# Shaping a helical minibinder for a nuclear transport factor 2 family protein

The starting design is a 63-residue minibinder that rests two helices against a nuclear transport factor 2 family protein from Ulvibacterium.

Target sequence: MKCLLAFLLVLPLWSQAQPVVSDGEREIMAFETAIENAVANGDINFLEKAYAENFVFTHGSGDAQNKQQWLSDVKKASEEGTYISRVVNAQNVTLGNGIAIIKGKTTISRKNKNPFWIKYTRIYKKDTEDWQLLSHLTTDHNYTD

Starting binder: MKDYDFFDIQMIKWDAKAIPENTKRLKEILESGDFEDDSIEEIEDLIEEIIKNTKNLIKTLKQ

Computed backbone of the complex, before any changes:
Amino acid sequence: MKCLLAFLLVLPLWSQAQPVVSDGEREIMAFETAIENAVANGDINFLEKAYAENFVFTHGSGDAQNKQQWLSDVKKASEEGTYISRVVNAQNVTLGNGIAIIKGKTTISRKNKNPFWIKYTRIYKKDTEDWQLLSHLTTDHNYTD
Amino acid sequence: MKDYDFFDIQMIKWDAKAIPENTKRLKEILESGDFEDDSIEEIEDLIEEIIKNTKNLIKTLKQ
């Protein structure tokens, strides 16, 4: 009897620990993952649609690139075979009024280089039915080893 | 000949900016003579960040 009661007390903990992810959060998390895959694979056609026309990529150094400057670097990296992968590790989503803010972490693996992660804040806007990335800001990085 | 990609250059630029900025802030606190608990906590955070920036710079340059 004591063992059954202890087992029952443990079960509710699992139920309470699982956060509820809305359909809207799932949608924007999947969109960000698709962007990371497109960057790693050099899928410029996808990224042209995924990025807003006034998109800005701000590096942790403070250097800022407009959409075409950033896409040029993505294309060059693809042509040079730079990426092995870009893997999203964490996404903290704030969603409302057609705006999504993701505080995320992504691990970047490169050919013959040490892998590293970035932490960032991204701002997305949904225009009618399509999400676009408006702004990326890298806020932290470190090597994984 | 070492081959530095776009990310390596951005990491070097990050460290080149962060090291002097954090060192300047650390110097300001140390010269102020304010060693209250909040100031000591900021000193510790700055030192840890400087160590990270300097170690990462070496790792980037030597990889």

The first helix lays Phe6, Phe7, Met11 and Trp14 on the target, mostly over its strands and loops, while the second runs beside the target strand from Asp140 to Tyr143. All structures and binding effects here are model predictions, and experiments might disagree.

Each round makes one or more mutations in the parent sequence, the best binder so far.

## The start of the first helix

Binder Asp3, in the opening loop, makes a backbone hydrogen bond with target Lys113. What does Asp3Asn do? Predicted binding is about the same, and the parent stays. The bond survives, so the charge here seems dispensable.

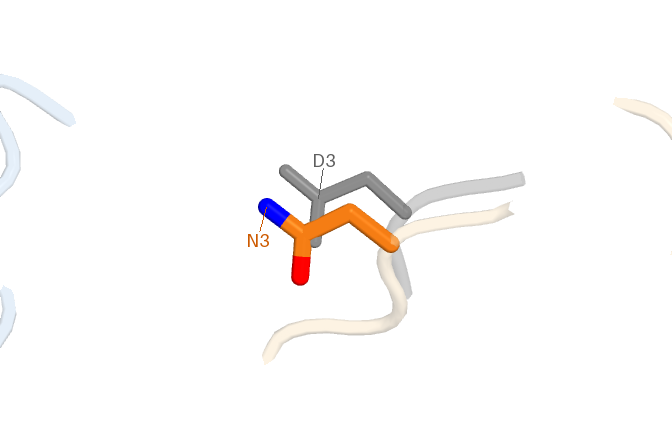
Asp3Asn, with the old side chain gray and the new one orange; target residues, blue in the close-ups, are too distant to be drawn here. Here and below, any dashes link polar atoms that lie close in one sampled model; the text counts only contacts that most of the models share.

Binder Phe7 lies against target Tyr83, Ile108 and Phe116. How does Phe7Asp fare? It is predicted to bind more tightly and becomes the parent. Asp7 gives up Ile108 but still touches Phe116 and now hydrogen-bonds to Tyr83. A tyrosine hydroxyl is a good donor for a carboxylate, which probably outweighs the lost nonpolar contact.

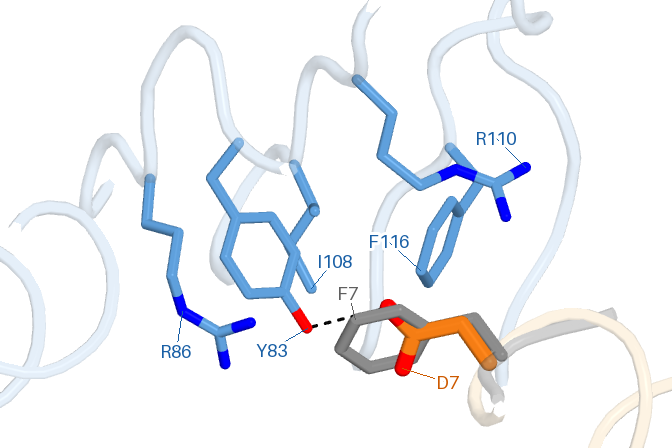
Phe7Asp beside target Tyr83, Ile108, Arg110 and Phe116.

Binder Asp5 forms salt bridges with target Arg110 and Lys113, Phe6 touches target Trp70 and Asp73, and Met11 reaches target Phe116, His141 and Tyr143. What follows from Asp5Ile, Phe6Lys and Met11Ile together? The design is predicted to bind far more weakly and is dropped. Ile5 loses both salt bridges, Lys6 pairs with Asp73 but leaves Trp70, and Ile11 misses Tyr143. Any of these losses could contribute.

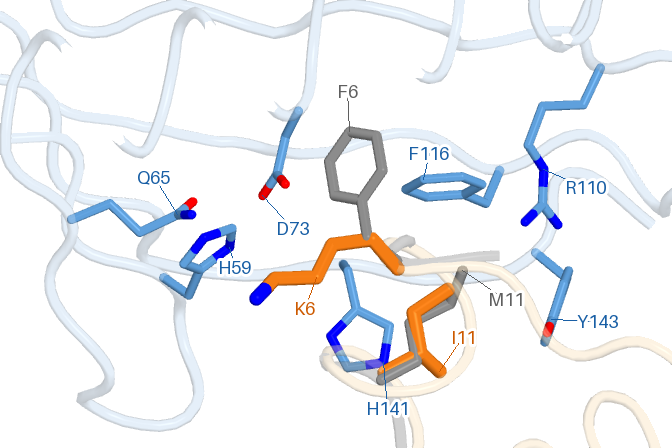
Met11Ile and Phe6Lys among target Asp73, Phe116, His141 and Tyr143.

## Along the strand from Asp140 to Tyr143

On the second helix, binder Lys52 forms a salt bridge with target Asp140, bonds to the backbone of His141 and touches Asn142. What is the effect of Lys52Gln? Predicted binding hardly moves, so Lys52 stays. Gln52 makes only a hydrogen bond to Asn142, suggesting that a neutral polar contact can stand in for the charge pair.

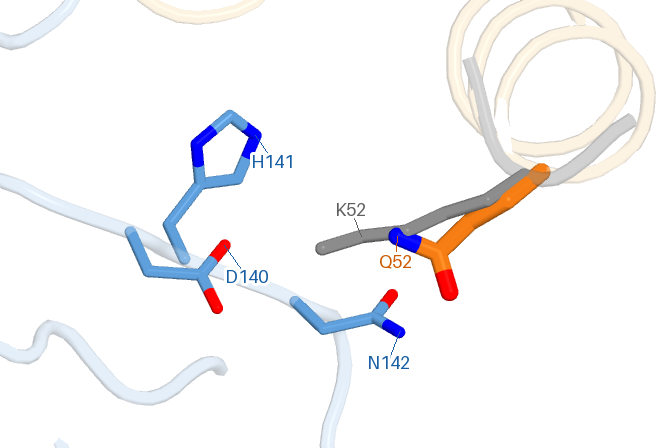
Lys52Gln beside target Asp140, His141 and Asn142.

Binder Trp14 covers target Gly60 and the stretch from Thr138 to His141. What happens with Trp14Tyr? The prediction is essentially level, and the parent is retained. Tyr14 touches only Gly60 and His141, so tryptophan's wider reach apparently adds little.

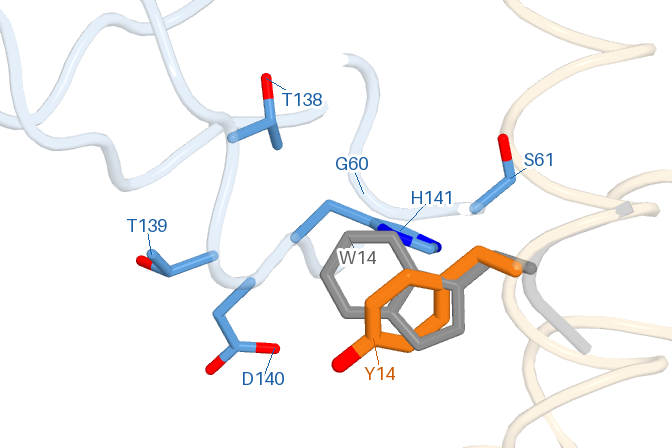
Trp14Tyr between target Gly60 and the stretch from Thr138 to His141.

Binder Met11 touches target Phe116, His141 and Tyr143, Thr60 hydrogen-bonds to that tyrosine, and Gln63 touches target Lys113 and bonds to Asn114. How do Met11Phe, Thr60Leu and Gln63Glu perform? This variant is predicted to bind more weakly and is set aside. Phe11 loses Tyr143, Leu60 merely grazes it, and Glu63 keeps the bond to Asn114's backbone but not to its side chain. Poorer contact with the tyrosine is a plausible cause, though the mutations cannot be separated.

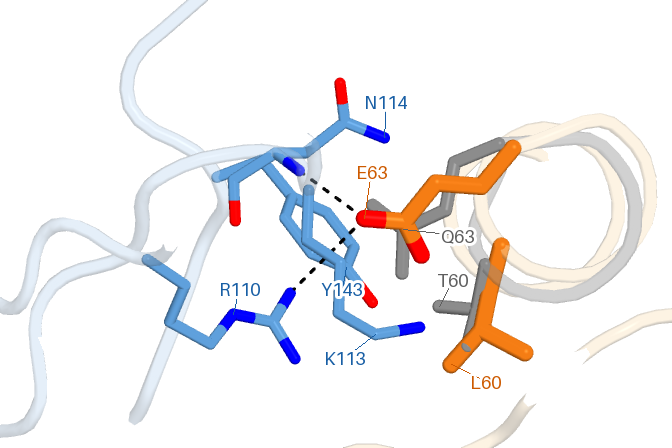
Gln63Glu and Thr60Leu near target Lys113, Asn114 and Tyr143.

Binder Asn56 hydrogen-bonds to target Asn142 and leans on Tyr143. What does Asn56Asp change? The binder is predicted to bind more weakly, so Asn56 remains. Asp56 still touches the tyrosine but loses the bond. The two side chains are similar in shape, but only the amide can donate a hydrogen bond, which this site likely needs.

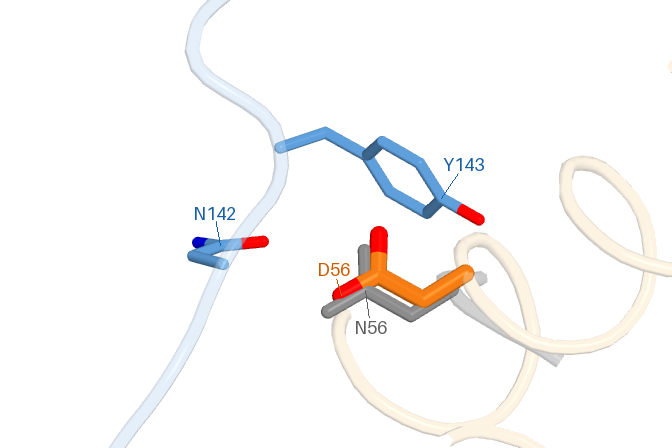
Asn56Asp beside target Asn142 and Tyr143.

## The contact face of the first helix

Binder Phe6 touches target Trp70 and Asp73, Trp14 spans target Gly60 and Thr138 to His141, and Ala18 has no lasting contact. What comes of Phe6Met, Trp14Phe and Ala18Met? The combination is predicted to bind more tightly, and all three enter the parent sequence. Met6 keeps both partners, Phe14 retains Gly60, Asp140 and His141, and Met18 makes no lasting contact either. Binder Asp7 also settles against target Tyr83. Smaller side chains at 6 and 14 may seat the helix better, but no single mutation can be credited.

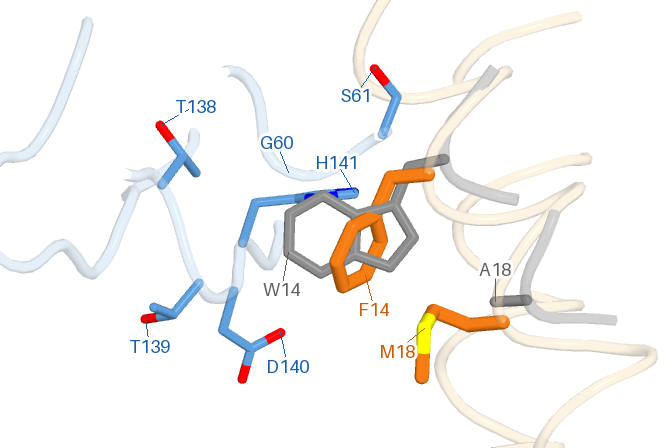
Trp14Phe and Ala18Met, with target Gly60, Asp140 and His141.

Binder Asp7 hydrogen-bonds to target Tyr83 and touches both it and Phe116. In this new setting, what does the reversal Asp7Phe do? It is predicted to bind more weakly, and Asp7 is kept. Phe7 touches both rings but cannot make the bond. Binder Asp5 also loses its bridge to target Lys113, and binder Met6 shifts from target Trp70 to His59. Aspartate is thus favored in both settings, perhaps partly because it helps position its neighbors.

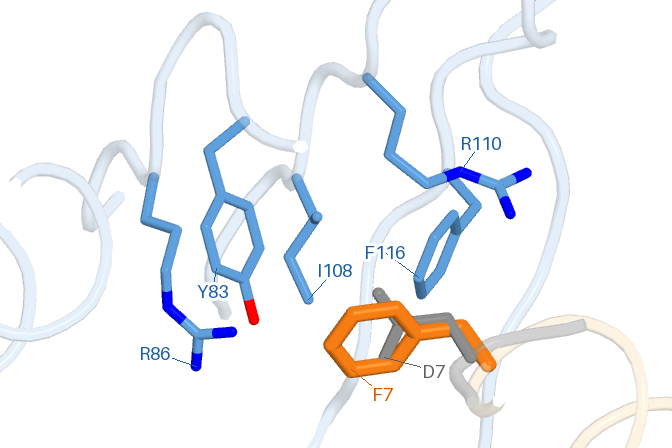
Asp7Phe beside target Tyr83, Arg110 and Phe116.

Binder Tyr4 grazes target Lys113, Met11 sits against target Phe116, His141 and Tyr143, and Lys59 lies along target Asn114 and Tyr143. How do Tyr4Trp, Met11Ile and Lys59Asn turn out? Together they give a design that is predicted to bind more weakly and is discarded. Trp4 remains peripheral and Ile11 keeps all three partners, while the shorter Asn59 loses Asn114. That loss or isoleucine's branched shape might matter, but the contacts do not settle it.

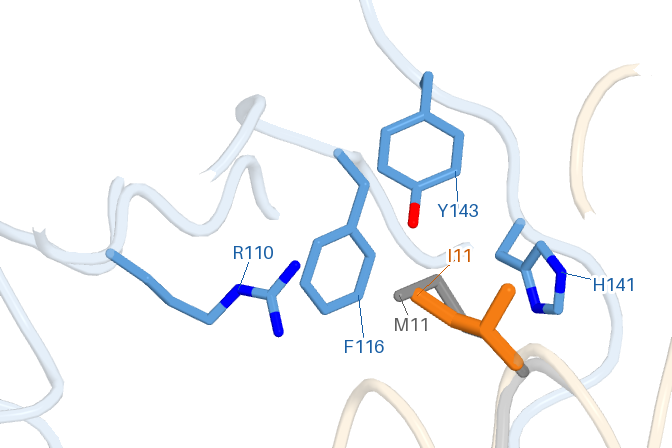
Met11Ile among target Phe116, His141 and Tyr143.

## Charges around the interface

Binder Glu49, on the second helix, sits near the like-charged target Asp140. What does Glu49Gln bring? Predicted binding is about unchanged, and the parent stands. Gln49 removes the charge and has no persistent contact, so any repulsion was probably mild.

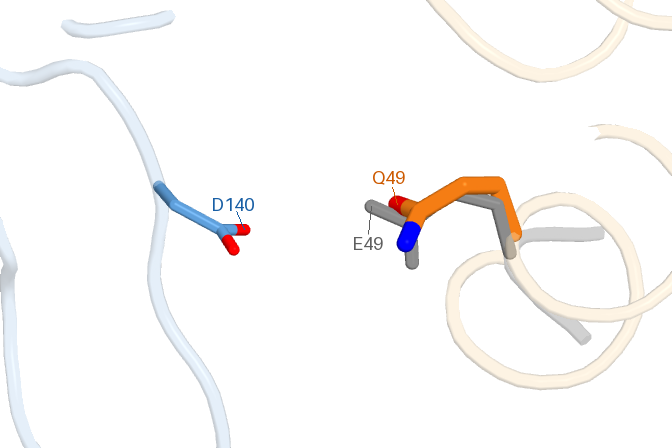
Glu49Gln near target Asp140.

Binder Asp5 pairs with target Arg110 and Lys113, Lys17 touches target Ser61, and Glu49 is near target Asp140. What results from Asp5Asn, Lys17Ile and Glu49Leu? The variant is predicted to bind more weakly and goes no further. Ile17 still touches Ser61, and Leu49 finds no partner. Asn5 trades its salt bridges for a hydrogen bond to Arg110 and a simple contact with Lys113, making the lost charge a suspect.

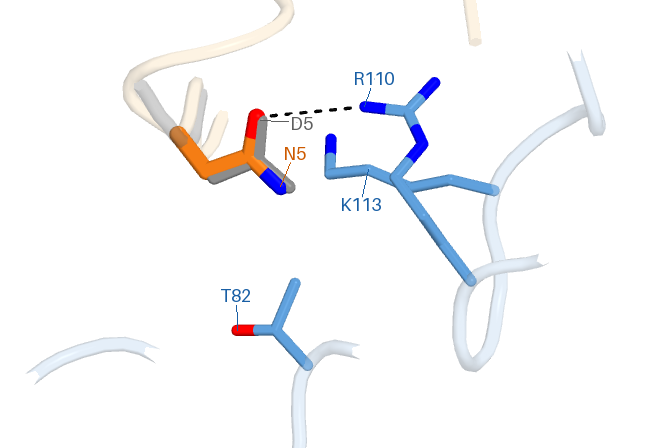
Asp5Asn near target Thr82, Arg110 and Lys113.

With binder Glu49 still close to target Asp140, how does Glu49Asn compare? It leaves predicted binding much as it was and is not adopted. Like glutamine, Asn49 holds no target contact, again suggesting that this pair of like charges costs little.

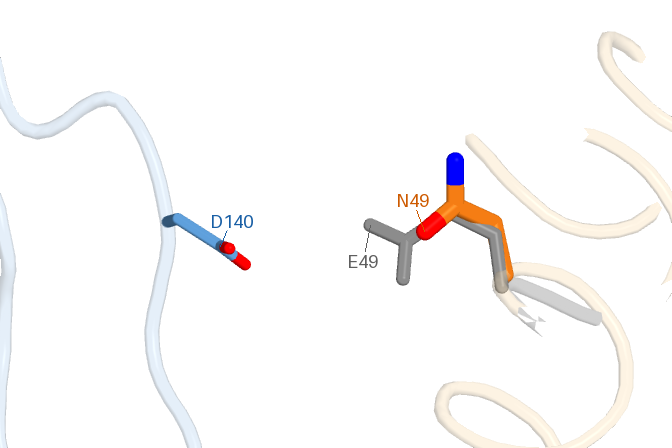
Glu49Asn near target Asp140.

Binder Asp5 still bridges target Arg110 and Lys113. What does Asp5Ser do alone? This design is predicted to bind more weakly, so Asp5 stays. Ser5 hydrogen-bonds to Arg110, but both salt bridges disappear. With position 5 now isolated, the likely lesson is that this positive patch prefers a full negative charge, consistent with the variants carrying isoleucine or asparagine.

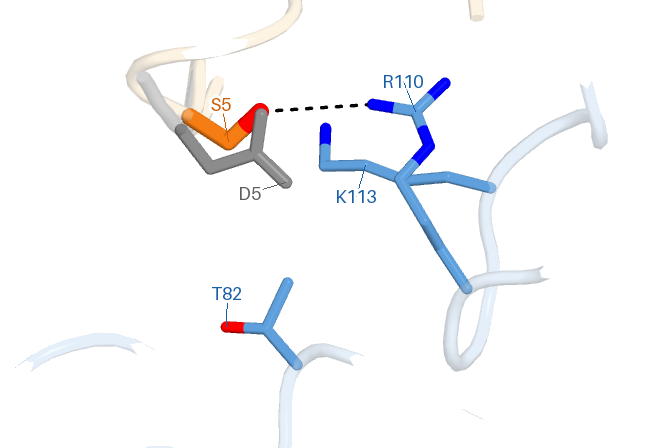
Asp5Ser near target Thr82, Arg110 and Lys113.

Binder Lys59 rests along target Asn114 and Tyr143. Where does Lys59Arg lead? Predicted binding is comparable, and the parent is unchanged. Arg59 keeps both contacts and adds a hydrogen bond to Asn114 and a salt bridge with target Asp145. These bring no evident gain, possibly because water competes well for polar groups at the rim.

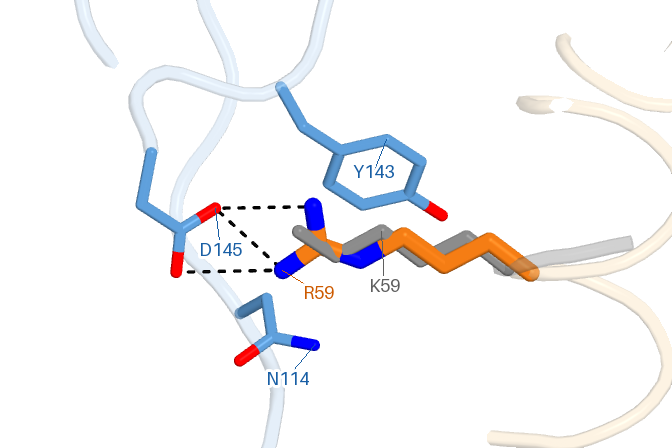
Lys59Arg with target Asn114, Tyr143 and Asp145.

## Position 14 and the outer surface

Binder Phe14 touches target Gly60, Asp140 and His141, while Asp37 and Ser39 on the second helix have no stable target contact. What do Phe14His, Asp37Glu and Ser39Ala do? The prediction stays about even, and none is carried forward. His14 keeps the same partners and adds a hydrogen bond to His141, while the other two remain out of contact. The site seems to accept a polar ring too.

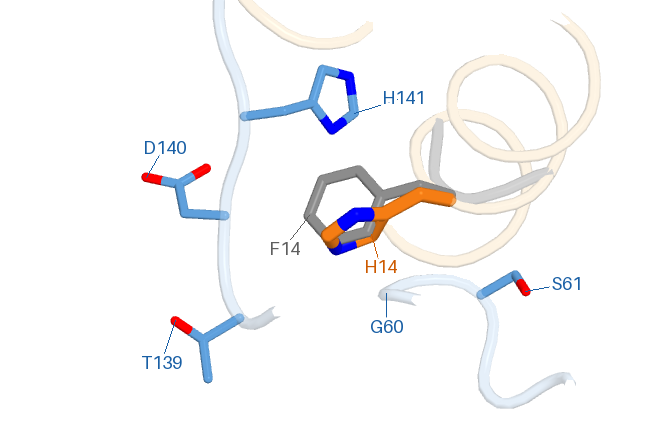
Phe14His beside target Gly60, Asp140 and His141.

Binder Asp34 lies in a loop without lasting target contact. How does Asp34Asn fare? Predicted binding is similar, and the parent holds. Asn34 has no partner either, which probably explains the indifference.

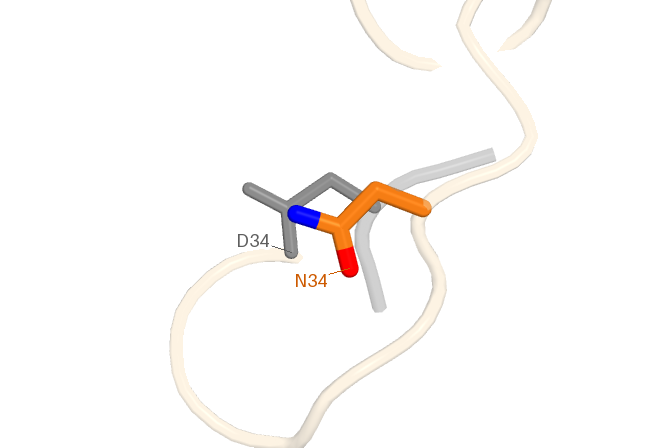
Asp34Asn, with no target residue near enough to be drawn.

## What the target favors

The best design carries Phe6Met, Phe7Asp, Trp14Phe and Ala18Met. It is predicted to bind far more tightly than the start, with a confidently modelled interface.

Final binder: MKDYDMDDIQMIKFDAKMIPENTKRLKEILESGDFEDDSIEEIEDLIEEIIKNTKNLIKTLKQ

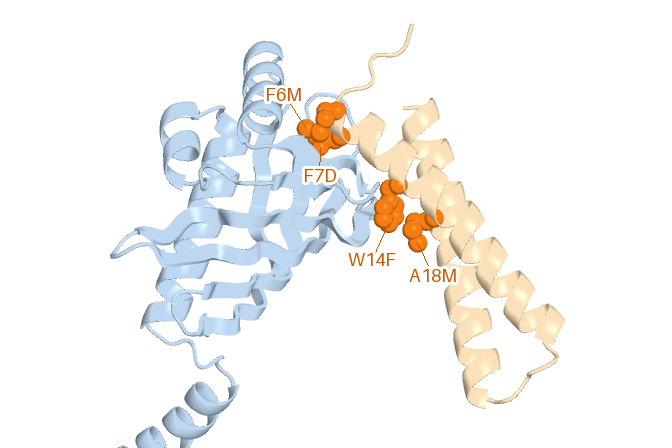
The final complex, with the target pale blue, the binder pale orange and side chains that differ from the start as orange spheres.

The predictions favor aspartate at binder position 5, facing target Arg110 and Lys113, and at 7, bonding to target Tyr83. They also favor an amide at binder position 56 for target Asn142. Binder position 14 accepts several aromatic rings over target Gly60 and His141, and the best design pairs phenylalanine there with Met6 against target Trp70.

Binder Met11, Lys59 and Thr60 surround target Tyr143 and look worth keeping, with arginine an equal option at 59, though the evidence for 11 and 60 comes only from combined mutations. Binder Asp8, Gln10 and Lys13 supply further polar contacts that go untested.

The predictions argue against removing the charge at binder position 5, placing phenylalanine at 7 or putting an acid at 56. Neutralizing binder positions 3, 34, 49 or 52 with an amide makes little predicted difference.